Shaping a minibinder against a DjlA N-terminal domain protein

The target is the co-chaperone DjlA N-terminal domain-containing protein from a Marinimicrobia bacterium.

Target sequence: MNKRKDSKEIILSSACLLLSIANADENIDKTELKIIDDIIKDFFNLNEYESDDIIKEAKHDLKKSTDYFSYGSVLNQHFSLADKIDFISCIFEVAYSDGEYHYMEEHMIKKIAHMLHIENKDLVNVKMDIKRLFNLD

Starting minibinder: MSEATLRAALRDVRRRIRVVEALIIALQRELKAVLAAGSDSAEGRAEIEEIEEAIAPAFRIYRQAKKEERRLEVELEEVEEEEAQ

The two are predicted to dock like this:
């Protein structure tokens, strides 16, 4: 119970980072939003209404500011290393979901991983795992 | 949890991960093929939706299994470190 209430800032920061990856080409389609919604519900154990509210608020926050450092700082304070690796795996899932992977998304993901202090070996392993799921070798 | 029990749990979750990975890979390959066919018909859109609906729960299983794998790996490392000290 307490983890749910304490974690709104964490959930919102996570949603903002996921939406930022999806918005890298300035077009977030329904498939990407559904995937982000599924990730947020699964990662944070939210029902559909809670996730819908978070995504709505995150979209609003992104229009006002794209301070990725602030979002990463929140996650650094609260995520274990395992949580960070789980989260960056979700970031790759979103990045690969539209069928094309852009250099811009890779650059953003590397910045996010750096902010989260994820070791390069872990980043490469997660990237390779998710690339394989999308048949991107 | 004992080292032996943790290793058995890791083998089990890794087997489950391999199974769901194979499923996701197959579904993603099928989706790519349907999309490459350029289907703009009602039947084509329905086929895409059906495949996407199967992919979503497979990714949920994958995410949960990978999370459990990482948790077990941390626990095993902690047990091994305690024994080394």
């Amino acid at each position: 119970m307490n983890k749910r209430k304490d974690s709104k800032e964490i959930i919102l920061s996570s949603a903002c980072l996921l939406l930022s990856i999806a918005n890298a080409d300035e077009n977030i389609d329904k498939t990407e939003l559904k995937i982000i919604d599924d990730i947020i519900k699964d990662f944070f154990n939210l029902n559909e209404y809670e996730s819908d509210d978070i995504i709505k608020e995150a979209k609003h926050d992104l229009k006002k500011s794209t301070d990725y450092f602030s979002y990463g700082s929140v996650l650094n304070q609260h995520f274990s290393l395992a949580d960070k690796i789980d989260f960056i795996s979700c970031i790759f899932e979103v990045a690969y979901s539209d069928g094309e992977y852009h250099y811009m998304e890779e650059h953003m993901i590397k910045k996010i991983a750096h902010m989260l202090h994820i070791e390069n070996k872990d980043l490469v392993n997660v990237k390779m795992d998710i690339k394989r799921l999308f048949n991107l070798d | 949890m004992s080292e032996a029990t943790l290793r058995a749990a890791l083998r089990d979750v890794r087997r489950r991960i391999r199974v769901v990975e194979a499923l996701i890979i197959a579904l993603q390959r099928e989706l790519k093929a349907v999309l490459a066919a350029g289907s703009d018909s009602a039947e084509g859109r329905a086929e895409i939706e059906e495949i996407e609906e199967a992919i979503a729960p497979a990714f949920r299983i994958y995410r949960q299994a990978k999370k459990e794998e990482r948790r077990l790996e941390v626990e095993l490392e902690e047990v091994e470190e305690e024994e080394a000290q």

Every structure here is predicted, and every verdict on binding is computed from those structures rather than measured.

The starting binder is our template, the best design so far. What happens with Ala56Pro and Lys66Asn, both in its second helix? The result is a large predicted loss. Ala56 only grazes target Asp38, but proline tends to disrupt a helix, and neutral asparagine cannot keep Lys66's salt bridge to target Asp129. The variant has no reliably modelled pose, so these explanations are inferences from the template, which stays unchanged.

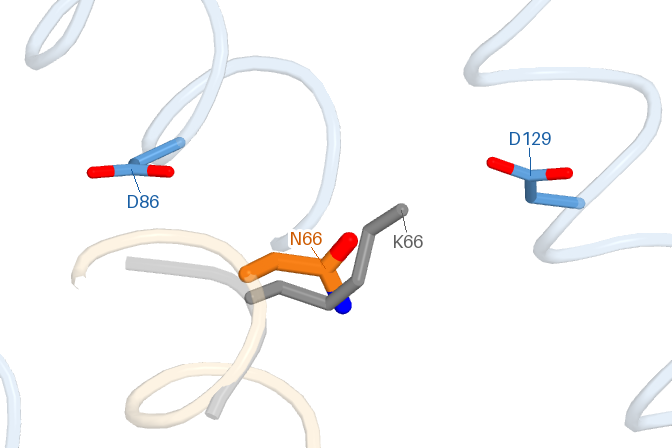
Lys66Asn overlaid on the template's pose near target Asp86 and Asp129, with the old side chain gray, the new one orange and target residues blue. Dashes in these pictures mark polar contacts in a single prediction; some don't hold up in repeat predictions, and the text doesn't count them.

How does the second helix take Glu52Leu with Arg63His? Predicted binding falls sharply, and the binder's placement becomes uncertain. Glu52 merely brushes target Thr31, whereas Arg63 lies against target Ile39 and forms salt bridges with Asp42 and Glu93. Histidine, shorter and mostly neutral, probably cannot span those acids, though the trial does not separate the replacements.

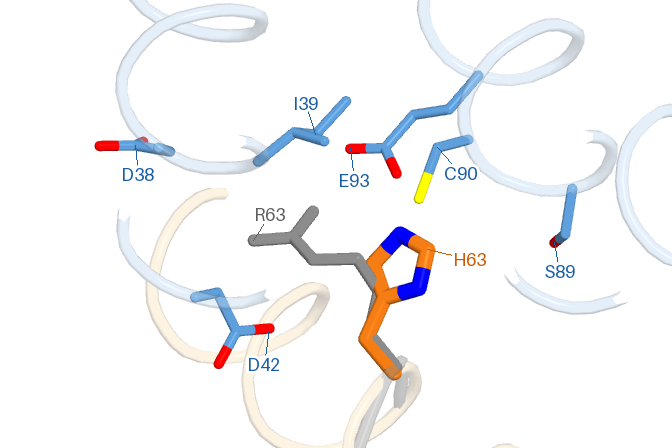
Arg63His overlaid on the template's pose, with target Ile39, Asp42 and Glu93.

What about Glu52Ala together with Phe59Pro? This pair brings a large predicted loss, with no dependable pose. Alanine gives up little contact at binder position 52. Phe59, however, rests its ring against target Glu93, Leu133 and Phe134, and proline would both remove that surface and strain the helix.

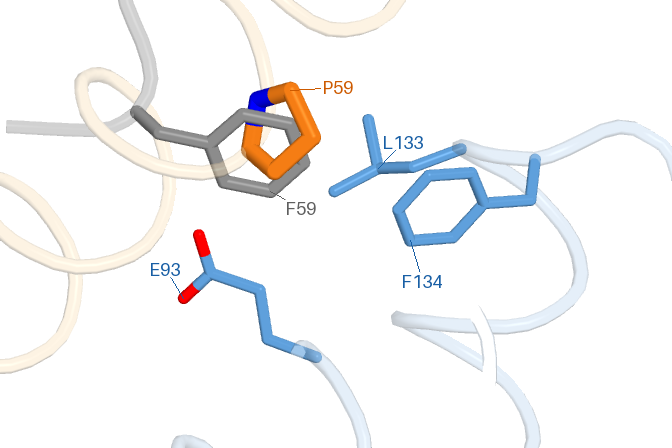
Phe59Pro beside target Glu93, Leu133 and Phe134.

Suppose two second-helix arginines change, through Arg60Gln and Arg70Val? The predicted loss is large, and no clear pose emerges. Arg60 has mixed surroundings, pairing with target Asp38 while sitting near the like charge of target Lys34. Arg70 lies against target Ile85 and Asp86 and forms a salt bridge with the latter. Neither new side chain is charged, so both pairings would go.

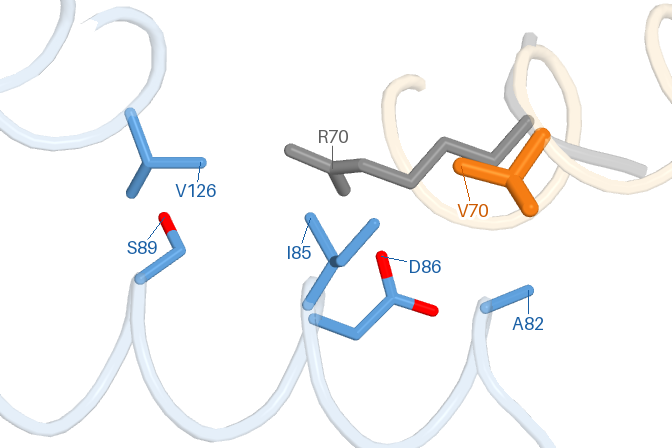
Arg70Val overlaid on the template's pose, near target Ile85 and Asp86.

What follows from Phe59Ile and Arg63Tyr, a helical turn apart? A large predicted loss follows, leaving the binder without a trustworthy placement. Isoleucine is hydrophobic but lacks the flat ring that meets target Leu133 and Phe134. Tyrosine can donate a hydrogen bond but offers no positive charge to target Asp42 and Glu93. Either shortcoming could be responsible.

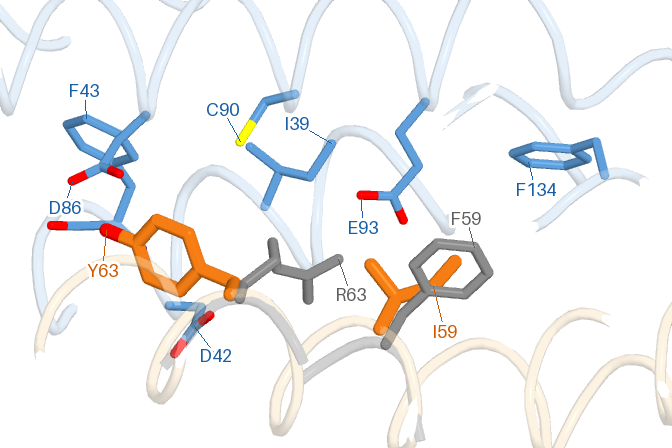
Arg63Tyr and Phe59Ile overlaid on the template's pose, among target Asp42, Glu93 and Phe134.

How does the binder fare with Ile24Glu in the first helix and Glu52Asp in the second? It suffers a large predicted loss, and its pose is unresolved. Ile24 makes a nonpolar contact with target Leu133, where a carboxylate would plausibly be costly to bury. Shortening the peripheral Glu52 looks milder, but is not tested alone.

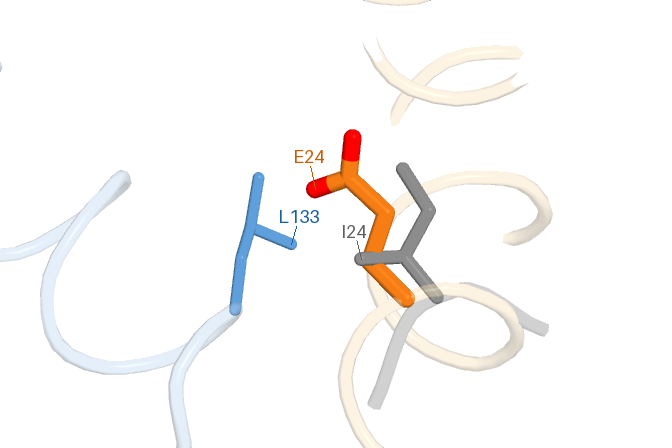
Ile24Glu overlaid on the template's pose, next to target Leu133.

What if the binder receives Glu52Gln and Lys67Glu? The prediction is a large loss, with no credible pose. Both original residues hardly reach the target: Glu52 skims Thr31, and Lys67 skims Phe43 and Asp86. Lost contacts therefore explain little, although a new negative charge near target Asp86 could be repelled.

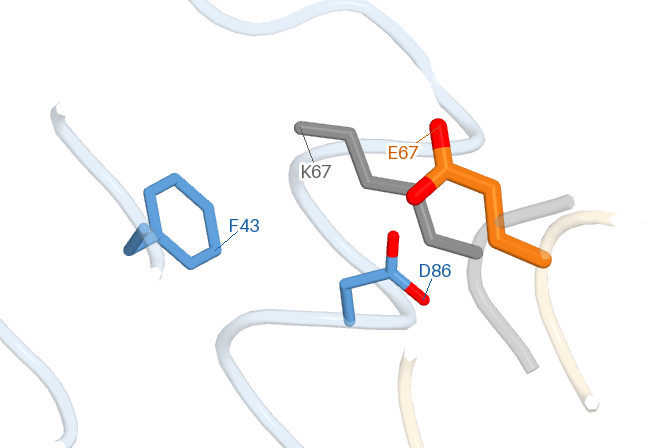
Lys67Glu near target Phe43 and Asp86.

Now take Glu21Lys with Arg60Gln: which way does the prediction move? It moves to a large loss, and the pose is uncertain. Glu21, in the binder's first helix, forms a salt bridge with target Arg132 and leans on Leu133, so lysine would turn attraction into repulsion. Glutamine at binder position 60 again forfeits the pairing with target Asp38, and may share the blame.

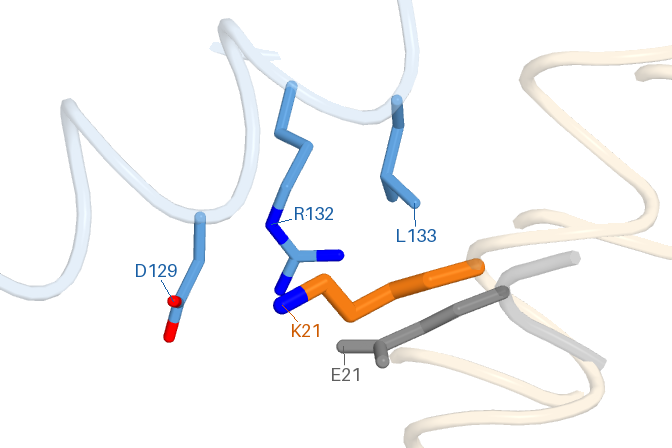
Glu21Lys overlaid on the template's pose, with target Asp129, Arg132 and Leu133.

What comes of combining Arg63His with Lys67Ala? Here too the predicted loss is large, with no settled placement. The second helix gives up Arg63's charge between target Asp42 and Glu93, along with Lys67's faint reach toward target Phe43 and Asp86. Histidine at 63 has now accompanied a loss with different partners, which makes it a suspect without isolating it.

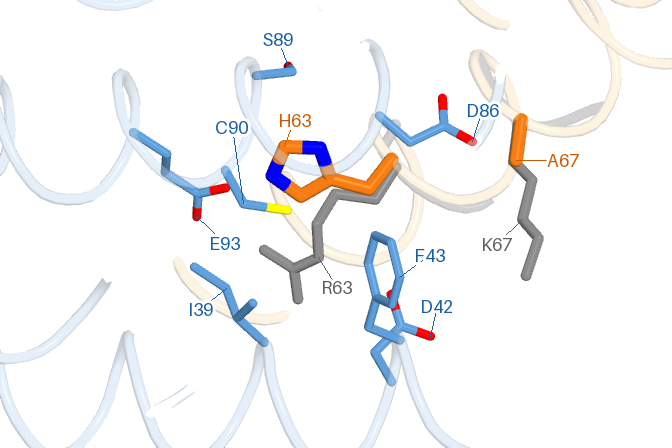
Arg63His and Lys67Ala overlaid on the template's pose, near target Asp42, Phe43, Asp86 and Glu93.

And if the replacements are Gln64Glu and Arg70Lys? They produce a large predicted loss and no reliable pose. Binder Gln64 hydrogen-bonds to target Asp42, and glutamate would set one acid against another. Lysine keeps Arg70's charge, but may not reproduce the way its longer, flat-tipped side chain meets target Ile85 and Asp86.

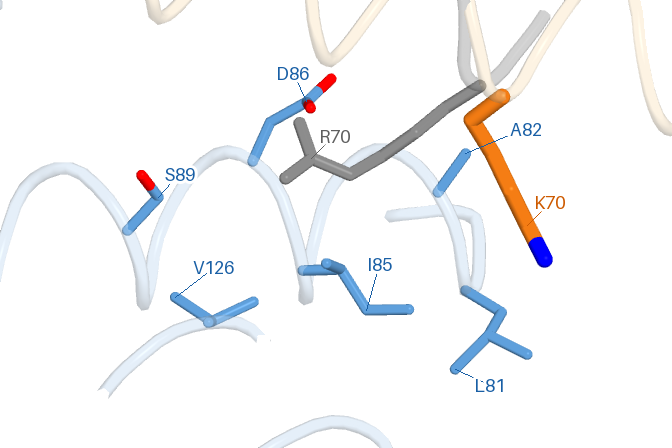
Arg70Lys overlaid on the template's pose, beside target Ile85 and Asp86.

Where do Arg29His and Lys67Val take the design? They lead to a large predicted loss, with the placement in doubt. First-helix Arg29 lies against Asn135 in a target loop and hydrogen-bonds to it, a reach that histidine may lack. Valine at binder position 67 removes a positive charge near target Asp86 and is less comfortable in a helix than lysine.

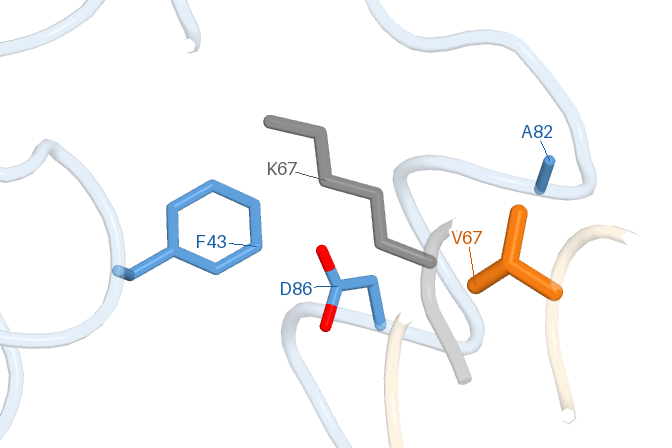
Lys67Val with target Phe43, Ala82 and Asp86.

What is the effect of Lys66Arg alongside Arg70Ala? The computed outcome is a large loss, without a dependable pose. Arginine could in principle preserve Lys66's salt bridge to target Asp129, but alanine cannot replace Arg70's charge or its bulk against target Ile85 and Asp86. That makes binder position 70 the likelier cause, though unproven.

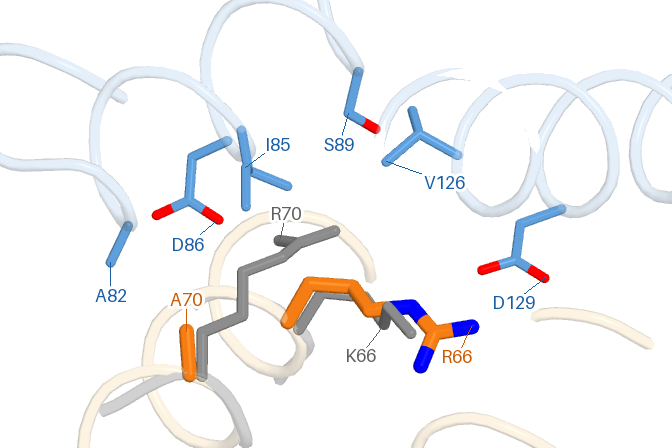
Arg70Ala and Lys66Arg overlaid on the template's pose, near target Ile85, Asp86 and Asp129.

How do Ile24Val and Arg63Tyr do together? Predicted binding drops steeply, and no convincing pose is found. Valine shortens the binder's nonpolar reach to target Leu133, while tyrosine removes the salt bridges to target Asp42 and Glu93. Every variant lacking Arg63 has lost heavily, which suggests that these acids favor a long, positive partner.

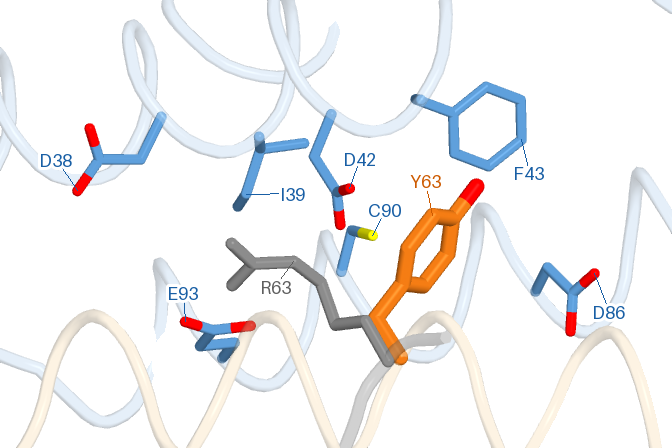
Arg63Tyr overlaid on the template's pose, among target Ile39, Asp42 and Glu93.

What happens with Gln28Asn in the first helix and Arg60His in the second? The pair gives a predicted gain. Asn28 keeps Gln28's contact with target Phe134 and adds a hydrogen bond to the backbone of target Leu133, perhaps because the shorter amide is better positioned. His60 trades the salt bridge to target Asp38 for close contact and a hydrogen bond with Asp42, and the like-charge approach to Lys34 disappears. Glutamine at 60 also shed the charge, yet appeared only in losses, so histidine's shape or the accompanying replacements may make the difference. Neither replacement earns sole credit, and both enter the template.

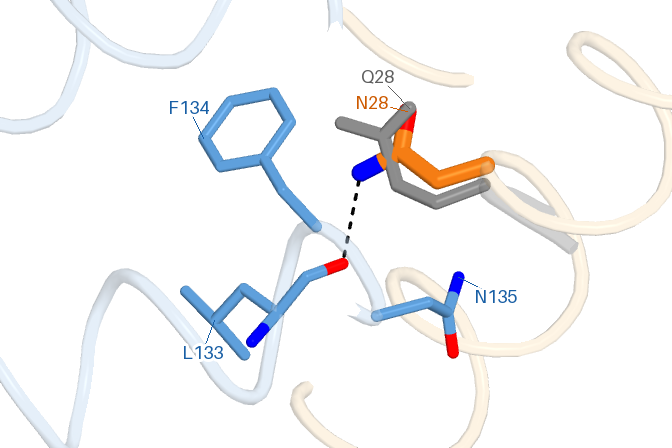
Gln28Asn beside target Leu133, Phe134 and Asn135.

On this new template, what do Ile24Leu and Asn28Leu do? They cause a large predicted loss, and the pose becomes unreliable. Leucine at binder position 28 might still touch target Phe134, but its side chain cannot hydrogen-bond to the backbone of Leu133. At 24 it alters the shape presented to that same target leucine. Hydrophobicity alone appears insufficient here, and the template stands.

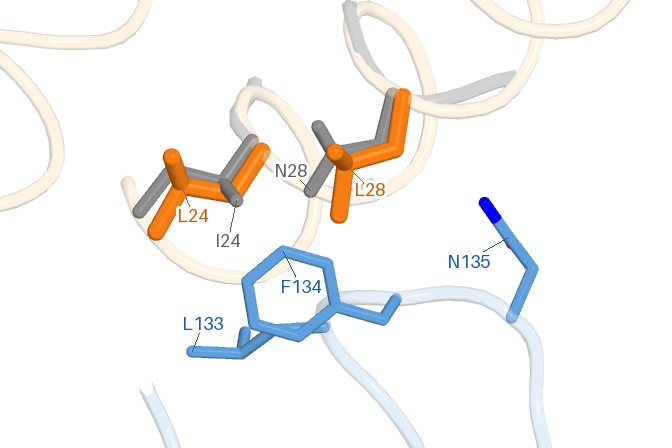
Asn28Leu and Ile24Leu overlaid on the template's pose, with target Leu133, Phe134 and Asn135.

What should we expect from Arg29Ala with Phe59Trp? The answer is a large predicted loss. Ala29 loses the hydrogen bond to target Asn135 and scarcely reaches it. Trp59 retains the contacts with target Glu93, Leu133 and Phe134 and adds Ile130. Elsewhere, however, binder Tyr62 loses target Ile130, binder Ile25 loses target Arg132, and His60 loses its hydrogen bond to target Asp42. The larger ring may displace its neighbours, or the missing arginine may loosen the fit. Neither replacement is kept.

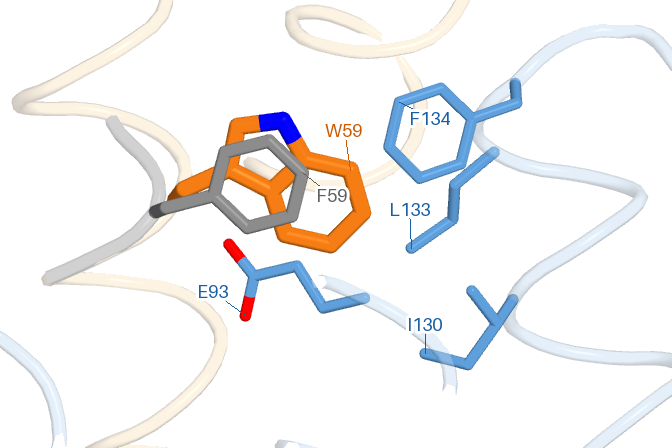
Phe59Trp among target Glu93, Ile130, Leu133 and Phe134.

How does the second helix respond to Ile61Glu and Lys67Arg? It yields a predicted gain. Binder position 61 has no lasting target contact before or after, so contacts cannot explain any contribution it makes. Where Lys67 only skimmed the surface, Arg67 rests against target Phe43 and Asp86, hydrogen-bonds to the Phe43 backbone, and forms salt bridges with Asp83 and Asp86. A long, positive side chain plausibly suits this acidic patch, consistent with the losses involving glutamate, alanine and valine here, although arginine is not tested alone. Both replacements join the template.

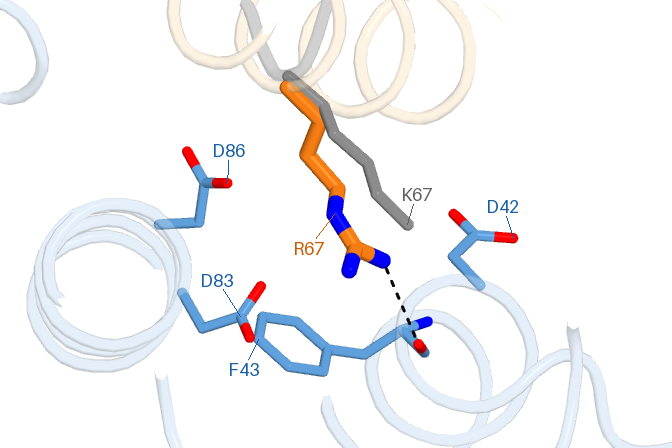
Lys67Arg with target Phe43, Asp83 and Asp86.

The best design overall thus carries Gln28Asn, Arg60His, Ile61Glu and Lys67Arg, a predicted gain over the start with a confidently modelled interface.

Final sequence: MSEATLRAALRDVRRRIRVVEALIIALNRELKAVLAAGSDSAEGRAEIEEIEEAIAPAFHEYRQAKREERRLEVELEEVEEEEAQ

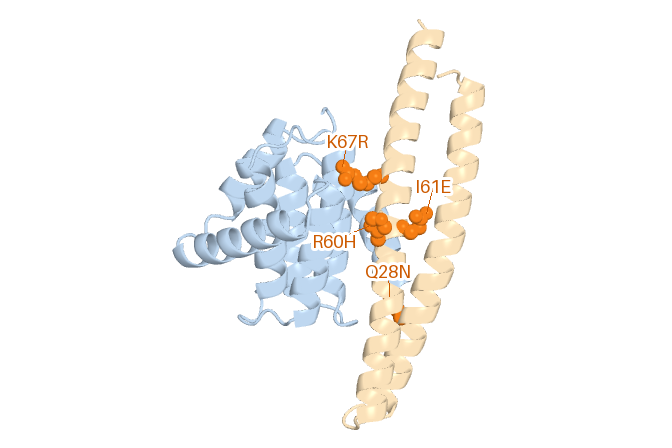
The final complex, with the target pale blue, the binder pale orange and the side chains that differ from the start as orange spheres.

So what does this target want from a binder? The predictions favor long, positive side chains along the second helix, facing the target's acids: Arg63 for Asp42 and Glu93, Lys66 for Asp129, Arg67 for Asp83 and Asp86, and Arg70 for Asp86. Binder position 60 does well with a histidine that hydrogen-bonds to target Asp42.

Around target Ile130, Leu133 and Phe134, they favor a closely fitted nonpolar surface made from binder Ile24, Ile25, Phe59 and Tyr62. Polar groups border it: binder Glu21 pairs with target Arg132, Asn28 bonds to the Leu133 backbone, Arg29 reaches Asn135, and Lys32 bonds to the backbone of Phe134 and Asn135.

The predictions disfavor prolines in the second helix, acids facing the target's acids, a positive charge at binder position 21, removal of the charge at 63 or 70, and reshaping of the side chains at 24 and 59. Because every replacement came with a partner, these preferences remain inferences from pairs.